# Antibody mutations at an acidic patch on acyl carrier protein

A single phenylalanine, set in a run of glutamates and aspartates where a helix gives way to a loop, marks this site on an acyl carrier protein from a Gammaproteobacteria bacterium. The binder is an antibody Fv. All structures and effects described here are predicted, and none rests on a binding measurement.

Target sequence: MTDSQQIEQRIKRIIADKTKLDEADLHAGLNLEESGLDSFARIELILVIEEEFDIELSDSESANVATIADIVTLIAAKVGT

Starting design: VH: QVQLVQSGAEVKKPGSSVKVSCKASGGTFSNHKISWVRQAPGQGLEWMGWIRAGFRVTNYAQKFQGRVIITADESSNTAYMELNSLKSEDTAVYYCAKTERVLVRGFGRAKARALVIWGQGTMVTVSS VL: DIVLTQTPLSLPVSLGDQASISCRSSQSLLHSDGDTYLHWYLQKPGQSPKLLIYKVSNRFSGVPDRFSGSGSGTDFTLKISRVEAEDLGVYFCSQSLENLRYTFGAGTKLELK

Folding the sequences together gives this model.
């Protein structure tokens, strides 16, 4: 499994655990805001991701995330350093 | 609670290598950085490097670059530190340690970048 | 590498004394995120170091309020208002400013007179 595939799988599990979204409906292109995640759910999601991957995401980095693929790309860059 | 348990004491000859293990239990291991820090008898602490196990990313202190190899086995939740070309001045207690986010009232957990969880230490003695 | 200089290296006290330990950094420890990444550890004989204070002034969980940290930039202080027997040992300052590439001060031994 590639690093990006590993990250994506973990992100989908986190989203399913912290929201009412079904893991089976989660895919890389899914837009989080259009899926019904409000601003509080998004903030909580970012905090859980930071802890899960032991990374630090700036406010500007977090604000530019729209899809699961965006999250995966951002995390991949962070864990590589 | 995450605990770090290290392998037992070792006695080595100059020129040989040592490999110390650090097993994590009770928590997440793969995505977190595990650091190695050593302490010669009666002296201070020296950071040697860290590994992010699940992504096999390492960072080494310049002093140890080329002599230290930090690895991990995700299936056993174990990190390893191998130090090569041992000399008498490498006699020290070797610790593994990790960061932990700290509880902040009303906000969950926040970064501190401090080494919170420490293994018990492994004495490595290098003598002829 | 960021050099941390602790003073004094040995600090003899009587129980109940106030104690003060200095740590000076070769460069500012202020990060662009607004936090300053200077920490204090206590190591008791035969034990692993334990975190006391993180990010200058924040007491770690379970650390008594007689411990306080202060400072900014390059100059930092750890104070113990009333030394107890359990406080004896070696105190280290440490920094984690850049990508968790830690450095440590040489240590200050707090010991009975």
């Amino acid at each position: 499994m590639t690093d990006s595939q590993q990250i994506e799988q973990r992100i989908k599990r986190i989203i399913a655990d912290k929201t009412k979204l079904d893991e089976a409906d989660l895919h890389a292109g899914l837009n989080l805001e259009e899926s019904g995640l409000d601003s509080f759910a998004r903030i909580e999601l970012i905090l859980v991701i930071e802890e899960e991957f032991d990374i630090e995401l700036s406010d500007s980095e977090s604000a530019n995330v729209a899809t699961i693929a965006d999250i995966v790309t951002l995390i991949a860059a962070k864990v590589g350093t | 609670q995450v605990q770090l348990v290290q392998s037992g004491a070792e006695v080595k000859k100059p020129g040989s290598s040592v490999k110390v293990s650090c097993k994590a239990s009770g928590g997440t291991f793969s995505n977190h950085k595990i650091s190695w820090v050593r302490q010669a008898p009666g002296q201070g602490l020296e950071w040697m490097g860290w590994i992010r196990a699940g992504f096999r990313v390492t960072n080494y202190a310049q002093k140890f670059q080329g002599r230290v190899i930090i690895t991990a086995d995700e299936s056993s939740n174990t990190a390893y530190m191998e130090l090569n070309s041992l000399k008498s001045e490498d006699t020290a207690v070797y610790y593994c340690a990790k960061t932990e986010r700290v509880l902040v009232r009303g906000f969950g957990r926040a970064k501190a970048r401090a080494l919170v969880i420490w293994g018990q230490g492994t004495m490595v003695t290098v003598s002829s | 590498d960021i050099v941390l200089t602790q003073t004094p290296l040995s600090l003899p006290v009587s129980l109940g004394d106030q104690a003060s330990i200095s740590c000076r950094s070769s460069q500012s420890l202020l990060h662009s995120d607004g936090d300053t990444y200077l920490h204090w550890y206590l190591q008791k004989p035969g034990q692993s170091p334990k975190l006391l204070i993180y990010k200058v002034s924040n007491r770690f969980s379970g650390v008594p309020d007689r411990f306080s940290g202060s400072g900014s930039g390059t100059d930092f202080t750890l104070k113990i208002s009333r030394v107890e027997a359990e406080d004896l040992g070696v105190y280290f300052c440490s920094q984690s400013l850049e990508n968790l590439r830690y450095t440590f001060g040489a240590g200050t031994k707090l010991e009975l007179k």

Residues are numbered sequentially along each chain, not by an antibody convention. Each mutant is made from the best design so far and compared with it.

## Heavy-chain Lys33Leu + Gly106Thr

For Lys33Leu + Gly106Thr, the predicted binding verdict is strongly unfavorable. Heavy-chain Lys33, in CDR-H1, hydrogen-bonds through its backbone to target Asp54, while Gly106, in CDR-H3, has no lasting contact. The mutant cannot be placed reliably on the target. Losing a positive charge near an acidic surface or stiffening CDR-H3 could be responsible.

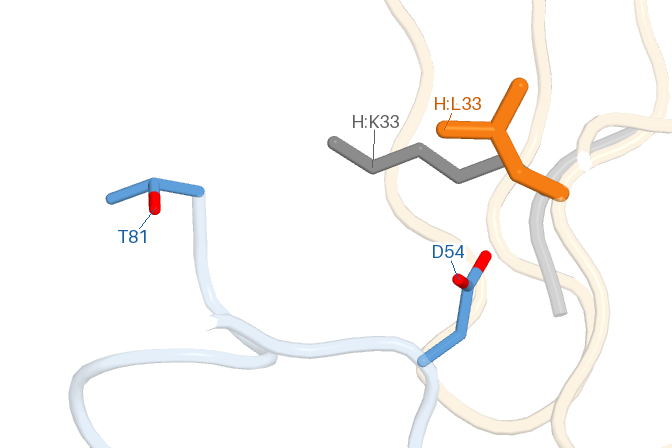
Heavy-chain Lys33Leu, overlaid on the earlier design's pose near target Asp54 and Thr81, with the old side chain gray, the new one orange and target residues blue. The close-ups each come from a single predicted structure, whose polar contacts are dashed; the description keeps to bonds found in a majority of the models.

## Heavy-chain Arg52Phe + Phe55Met

The Arg52Phe + Phe55Met mutant probably binds far less strongly, according to the model. In CDR-H2, heavy-chain Arg52 hydrogen-bonds to the backbone of target Phe53, Asp54 and Val79, and Phe55 rests against target Asp3, Gln6, Ile7, Phe53 and Val79. No dependable pose emerges for the mutant. Phenylalanine cannot donate arginine's hydrogen bonds and methionine lacks a flat ring, so either change may contribute.

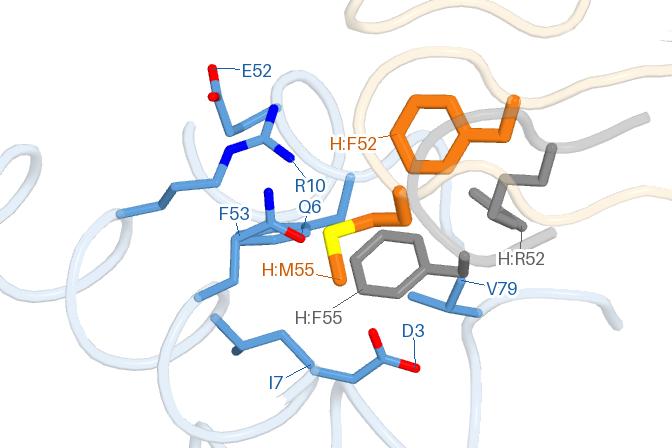
Heavy-chain Arg52Phe + Phe55Met, with target residues including Ile7, Phe53 and Val79.

## Heavy-chain Glu100Arg + light-chain Asp35Asn

With Glu100Arg + Asp35Asn, the modelled interaction with the target is strengthened. Neither original residue, in CDR-H3 and CDR-L1 respectively, holds a contact, and afterward Arg100 only grazes target Glu51. Heavy-chain Phe107 gains packing on target Phe40, while Arg109 loses its packing on target Glu51 and Lys111 its salt bridge to target Glu56.

Trading two negative charges for one positive plausibly suits the acidic site, though neither mutation can be credited alone. Both are carried forward.

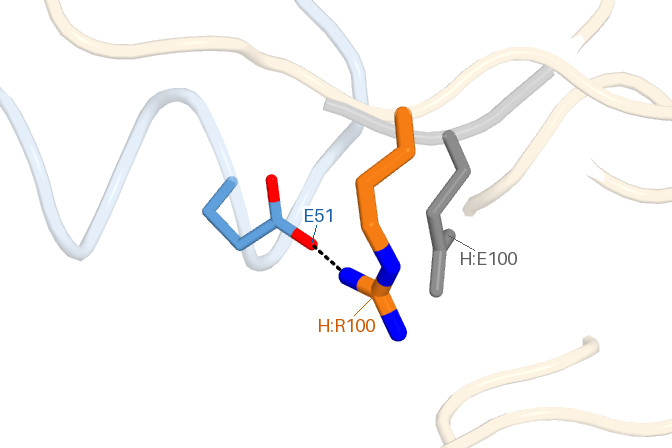
Heavy-chain Glu100Arg beside target Glu51.

## Heavy-chain Thr99Arg

On this prediction, Thr99Arg makes binding stronger. The short CDR-H3 threonine scarcely reaches target Asp54. Arginine forms salt bridges with both Asp54 and Glu56 of the target, hydrogen-bonds to the Asp54 backbone and lies against Glu56. Its length and charge appear well matched to this pair of carboxylates. Heavy-chain Lys33 also gains a hydrogen bond to the backbone of target Thr81, while the Phe107 contact disappears. Arg99 is kept.

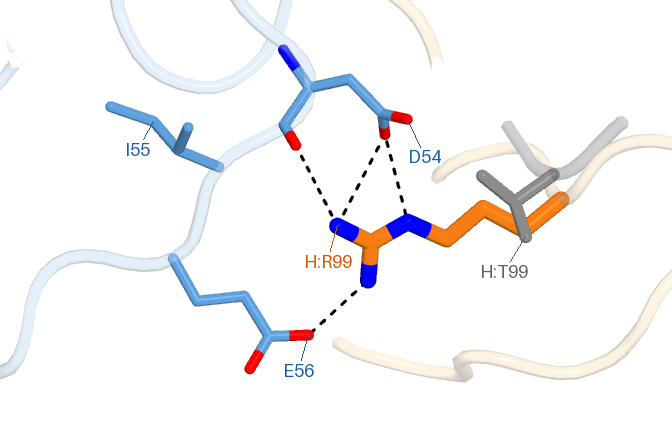
Heavy-chain Thr99Arg with target Asp54, Ile55 and Glu56.

## Heavy-chain Gly54Leu + light-chain Asn99Ser

The computed binding verdict on Gly54Leu + Asn99Ser is strongly unfavorable. Leucine adds a CDR-H2 contact with target Phe53 where glycine had none, but neighboring heavy-chain Phe55 loses its own. In CDR-L3, serine gives up asparagine's faint contact with target Thr81, and heavy-chain Lys33 and Trp50 also let go of Thr81. The leucine may displace better packing, although the serine could equally be at fault.

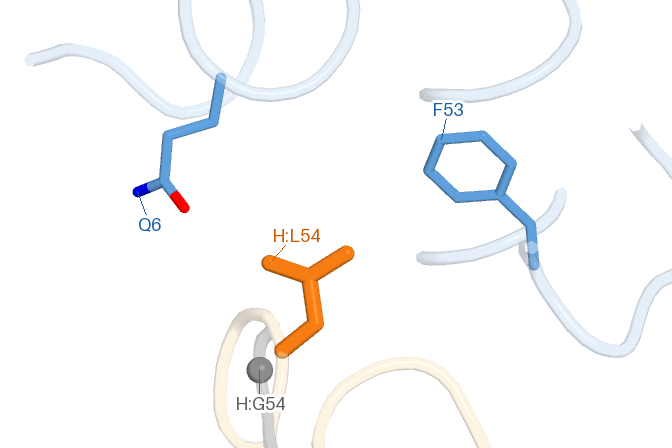
Heavy-chain Gly54Leu near target Gln6 and Phe53.

## Heavy-chain Ser30Pro + Arg101Leu

The Ser30Pro + Arg101Leu mutant is predicted to bind more strongly. Heavy-chain position 30 stays clear of the target with either residue. In CDR-H3, Arg101 forms salt bridges with target Glu50 and Glu51, whereas leucine lies against Glu50 and Glu56. Heavy-chain Arg109 also loses a hydrogen bond to the backbone of target Leu57.

These contacts do not readily explain the gain. Leucine may fit the glutamates' nonpolar stems, or proline may steady CDR-H1. Both mutations are carried forward.

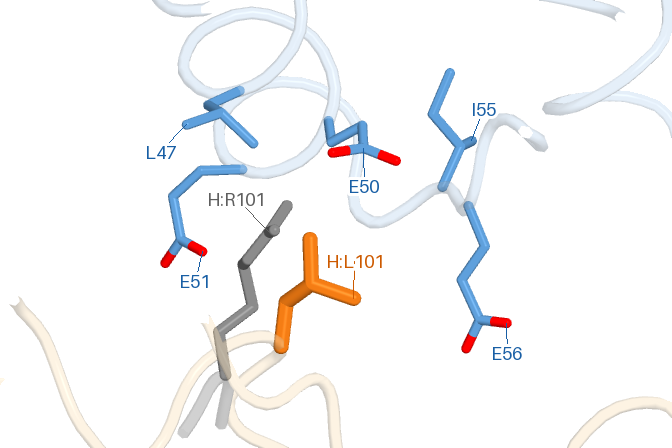
Heavy-chain Arg101Leu with target residues including Glu50, Glu51 and Glu56.

## Heavy-chain Arg99Met

In the Arg99Met mutant, the predicted interaction is greatly weakened. Methionine only brushes target Asp54, so the backbone hydrogen bond and the salt bridges to Asp54 and Glu56 are gone. Since methionine is also long and flexible, arginine's charged, hydrogen-bonding tip seems to be what matters.

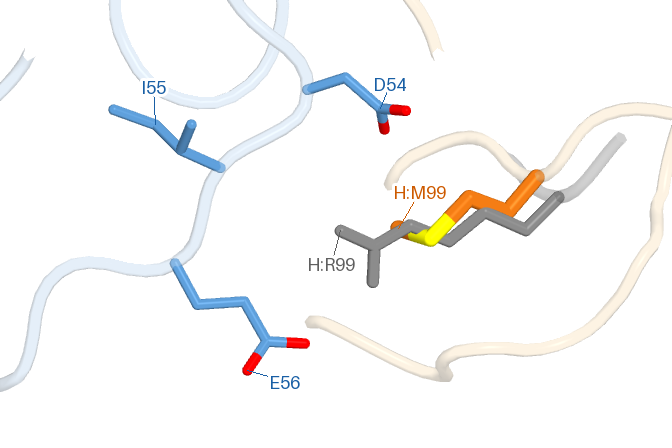
Heavy-chain Arg99Met with target Asp54, Ile55 and Glu56.

## Heavy-chain Phe55Trp + Val102Ile

By this calculation, Phe55Trp + Val102Ile makes binding weaker. Tryptophan retains contact with target Asp3, Ile7 and Val79 but not Phe53, suggesting a poorer fit for the larger ring. In CDR-H3, isoleucine loses valine's marginal contact with target Glu51. The two effects cannot be separated.

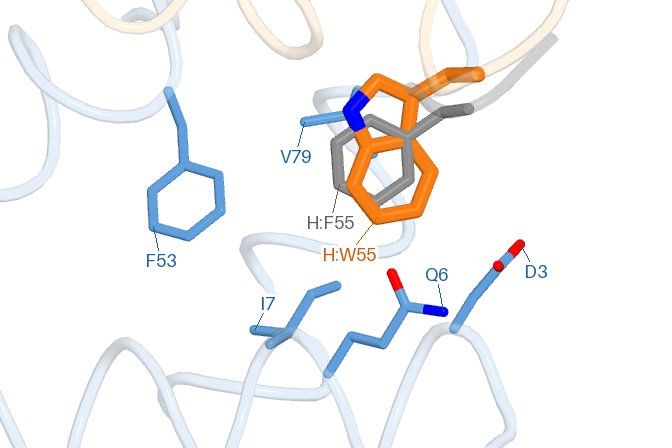
Heavy-chain Phe55Trp with target residues including Ile7, Phe53 and Val79.

## Heavy-chain Arg52Trp + Arg113Lys

For Arg52Trp + Arg113Lys, the modelled binding verdict is strongly unfavorable. Heavy-chain Arg52 supplies hydrogen bonds to the target backbone, and Arg113, in CDR-H3, forms a salt bridge with target Glu56. The mutant has no reliable pose. Lysine preserves the charge, making the bulky tryptophan the likelier cause, though this remains an inference.

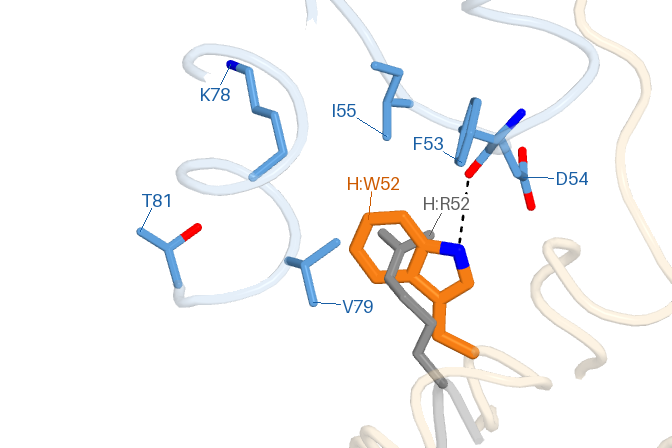
Heavy-chain Arg52Trp with target residues including Phe53, Asp54 and Val79.

## Heavy-chain Phe55Tyr + Leu101Arg

The Phe55Tyr + Leu101Arg mutant is expected to bind less strongly. Tyrosine, like tryptophan, keeps target Asp3, Ile7 and Val79 but loses Phe53. The restored Arg101 regains a salt bridge with target Glu50 and gives up leucine's packing on Glu56. Either mutation could cause the decline, and the added salt bridge does not prevent it.

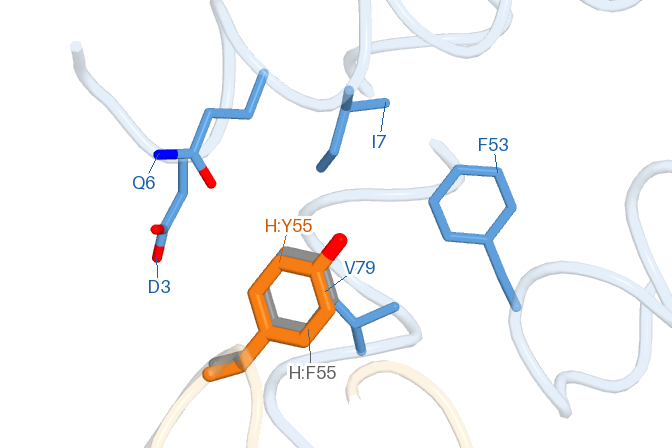
Heavy-chain Phe55Tyr with target residues including Ile7, Phe53 and Val79.

## Heavy-chain His32Gln

With His32Gln, the computed interaction is weakened. The CDR-H1 histidine hydrogen-bonds to the backbone of target Glu51 and lies against Asp54. Glutamine bonds to the backbone of both Glu51 and Glu52 but loses the Asp54 packing, and heavy-chain Asn31 loses its own bond to target Glu52. The new hydrogen bond thus seems merely to replace another, at the cost of the ring's contact.

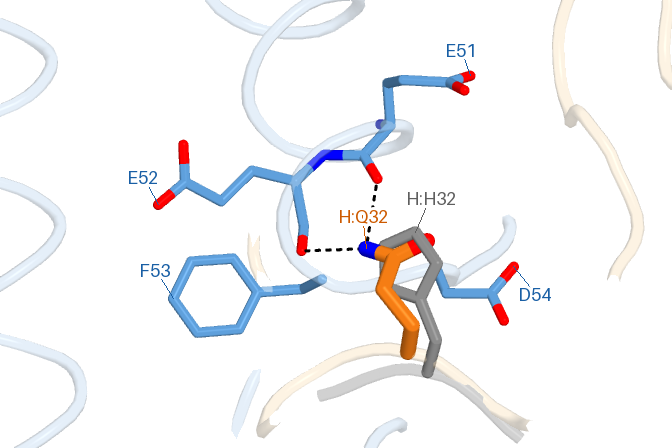
His32Gln in the heavy chain, with target Glu51, Glu52, Phe53 and Asp54.

## Heavy-chain Arg109Glu

On this prediction, Arg109Glu leaves binding about the same. The CDR-H3 arginine rests on target Leu47 without forming a salt bridge, and glutamate hardly reaches that leucine. Tolerance of a charge reversal suggests that the value of positive charge depends on its position. The best design so far retains Arg109.

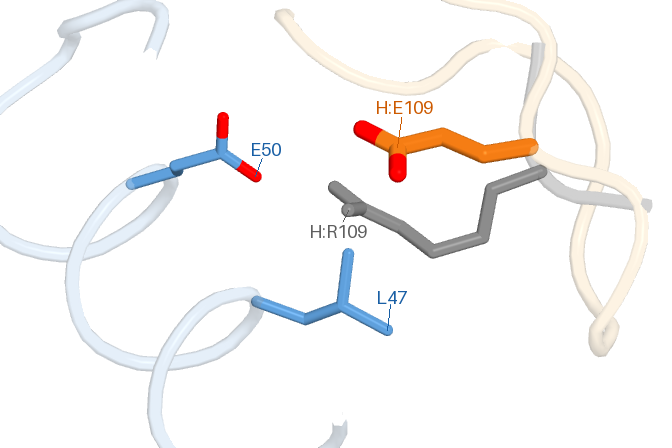
Heavy-chain Arg109Glu near target Leu47 and Glu50.

## Heavy-chain Lys33Pro + Val102Ile

The predicted binding verdict on Lys33Pro + Val102Ile is strongly unfavorable. Proline touches target Asp54 but has no backbone NH to donate, and lysine's hydrogen bonds to Asp54 and Thr81 both vanish. Heavy-chain Arg52 also loses its bond to target Val79, and Ile102 again makes no lasting contact. The lost hydrogen bonds are a plausible cause, although proline is not tested alone.

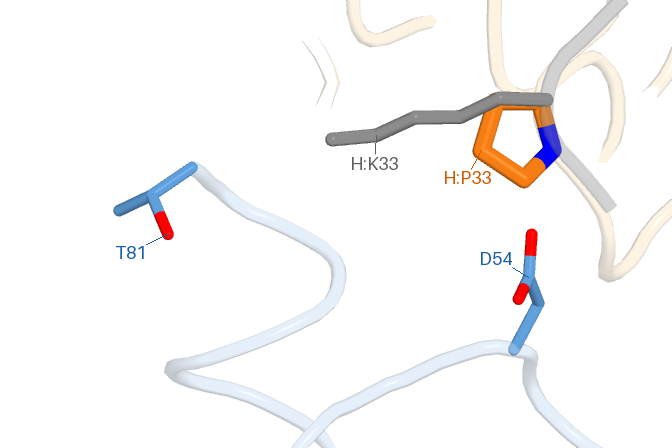
Heavy-chain Lys33Pro with target Asp54 and Thr81.

## Light-chain Asn99Ile

The Asn99Ile mutant probably binds far less strongly, as modelled. Asparagine's faint contact with target Thr81 becomes an equally faint one with Glu56, which hardly explains so large a loss. The effect may be indirect, since heavy-chain Arg99 stops packing on target Glu56 and Leu101 on target Glu50.

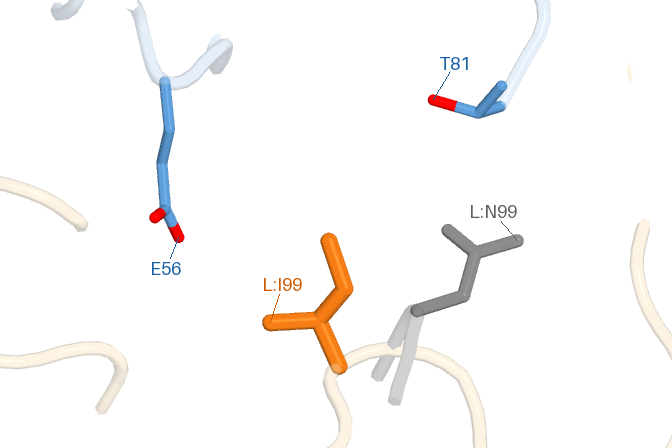
Light-chain Asn99Ile with target Glu56 and Thr81.

## Heavy-chain Arg52Leu

In the Arg52Leu mutant, the predicted interaction is greatly weakened. Leucine still lies against target Val79 but cannot hydrogen-bond to the backbone of Phe53, Asp54 or Val79. Heavy-chain Arg56 also loses its salt bridge with target Asp3. This single mutation supports the view that Arg52's polar network anchors the interface, consistent with the phenylalanine and tryptophan mutants.

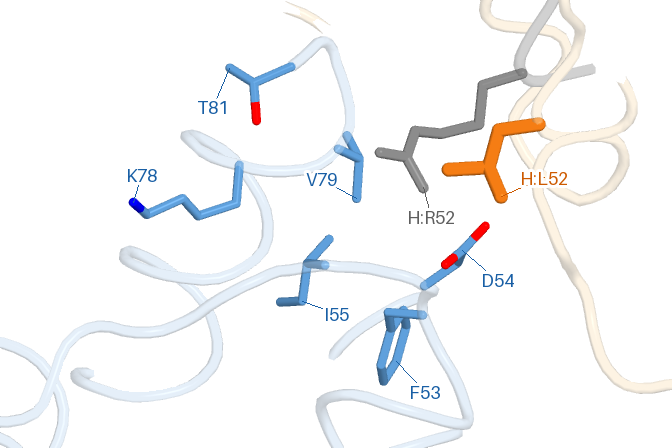
Heavy-chain Arg52Leu with target residues including Phe53, Asp54 and Val79.

## The resulting design

The best design overall carries heavy-chain Ser30Pro + Thr99Arg + Glu100Arg + Arg101Leu and light-chain Asp35Asn. It is predicted to bind far better than the starting design, with a confidently modelled interface.

Final design: VH: QVQLVQSGAEVKKPGSSVKVSCKASGGTFPNHKISWVRQAPGQGLEWMGWIRAGFRVTNYAQKFQGRVIITADESSNTAYMELNSLKSEDTAVYYCAKRRLVLVRGFGRAKARALVIWGQGTMVTVSS VL: DIVLTQTPLSLPVSLGDQASISCRSSQSLLHSDGNTYLHWYLQKPGQSPKLLIYKVSNRFSGVPDRFSGSGSGTDFTLKISRVEAEDLGVYFCSQSLENLRYTFGAGTKLELK

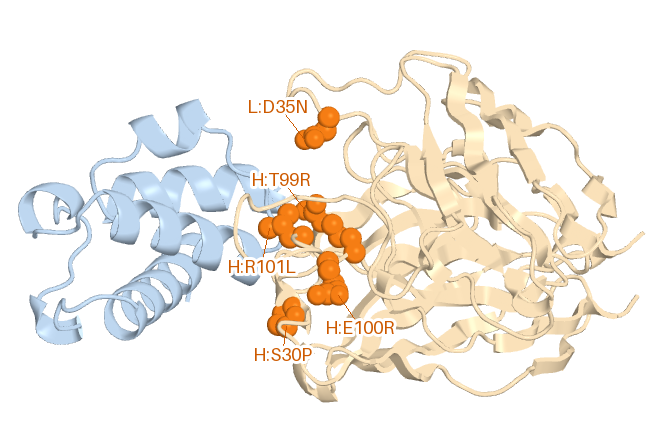
The final complex, with the target pale blue, the binder pale orange and side chains that differ from the start as orange spheres.

## What this target wants from a binder

The predictions favor two heavy-chain arginines: Arg52 to hydrogen-bond to the backbone of target Phe53, Asp54 and Val79, and Arg99 to bridge target Asp54 and Glu56. They also favor heavy-chain His32 against target Asp54 and asparagine at light-chain position 99.

Evidence from paired mutations is less certain. It supports heavy-chain Lys33 for hydrogen bonding, Gly54 beside Phe55 on the target's Ile7, Phe53 and Val79 patch, and Pro30 together with Leu101. It also favors removing the acidic side chains at heavy-chain 100 and light-chain 35, although heavy-chain 109 tolerates one.

The clearest changes to avoid are nonpolar replacements for heavy-chain Arg52, heavy-chain Arg99 or light-chain Asn99. Proline at heavy-chain 33 and larger side chains at heavy-chain 54 or 55 also look risky. In these predictions, a new contact is a poor bargain when it comes at the expense of those already holding the target's Phe53 to Glu56 segment.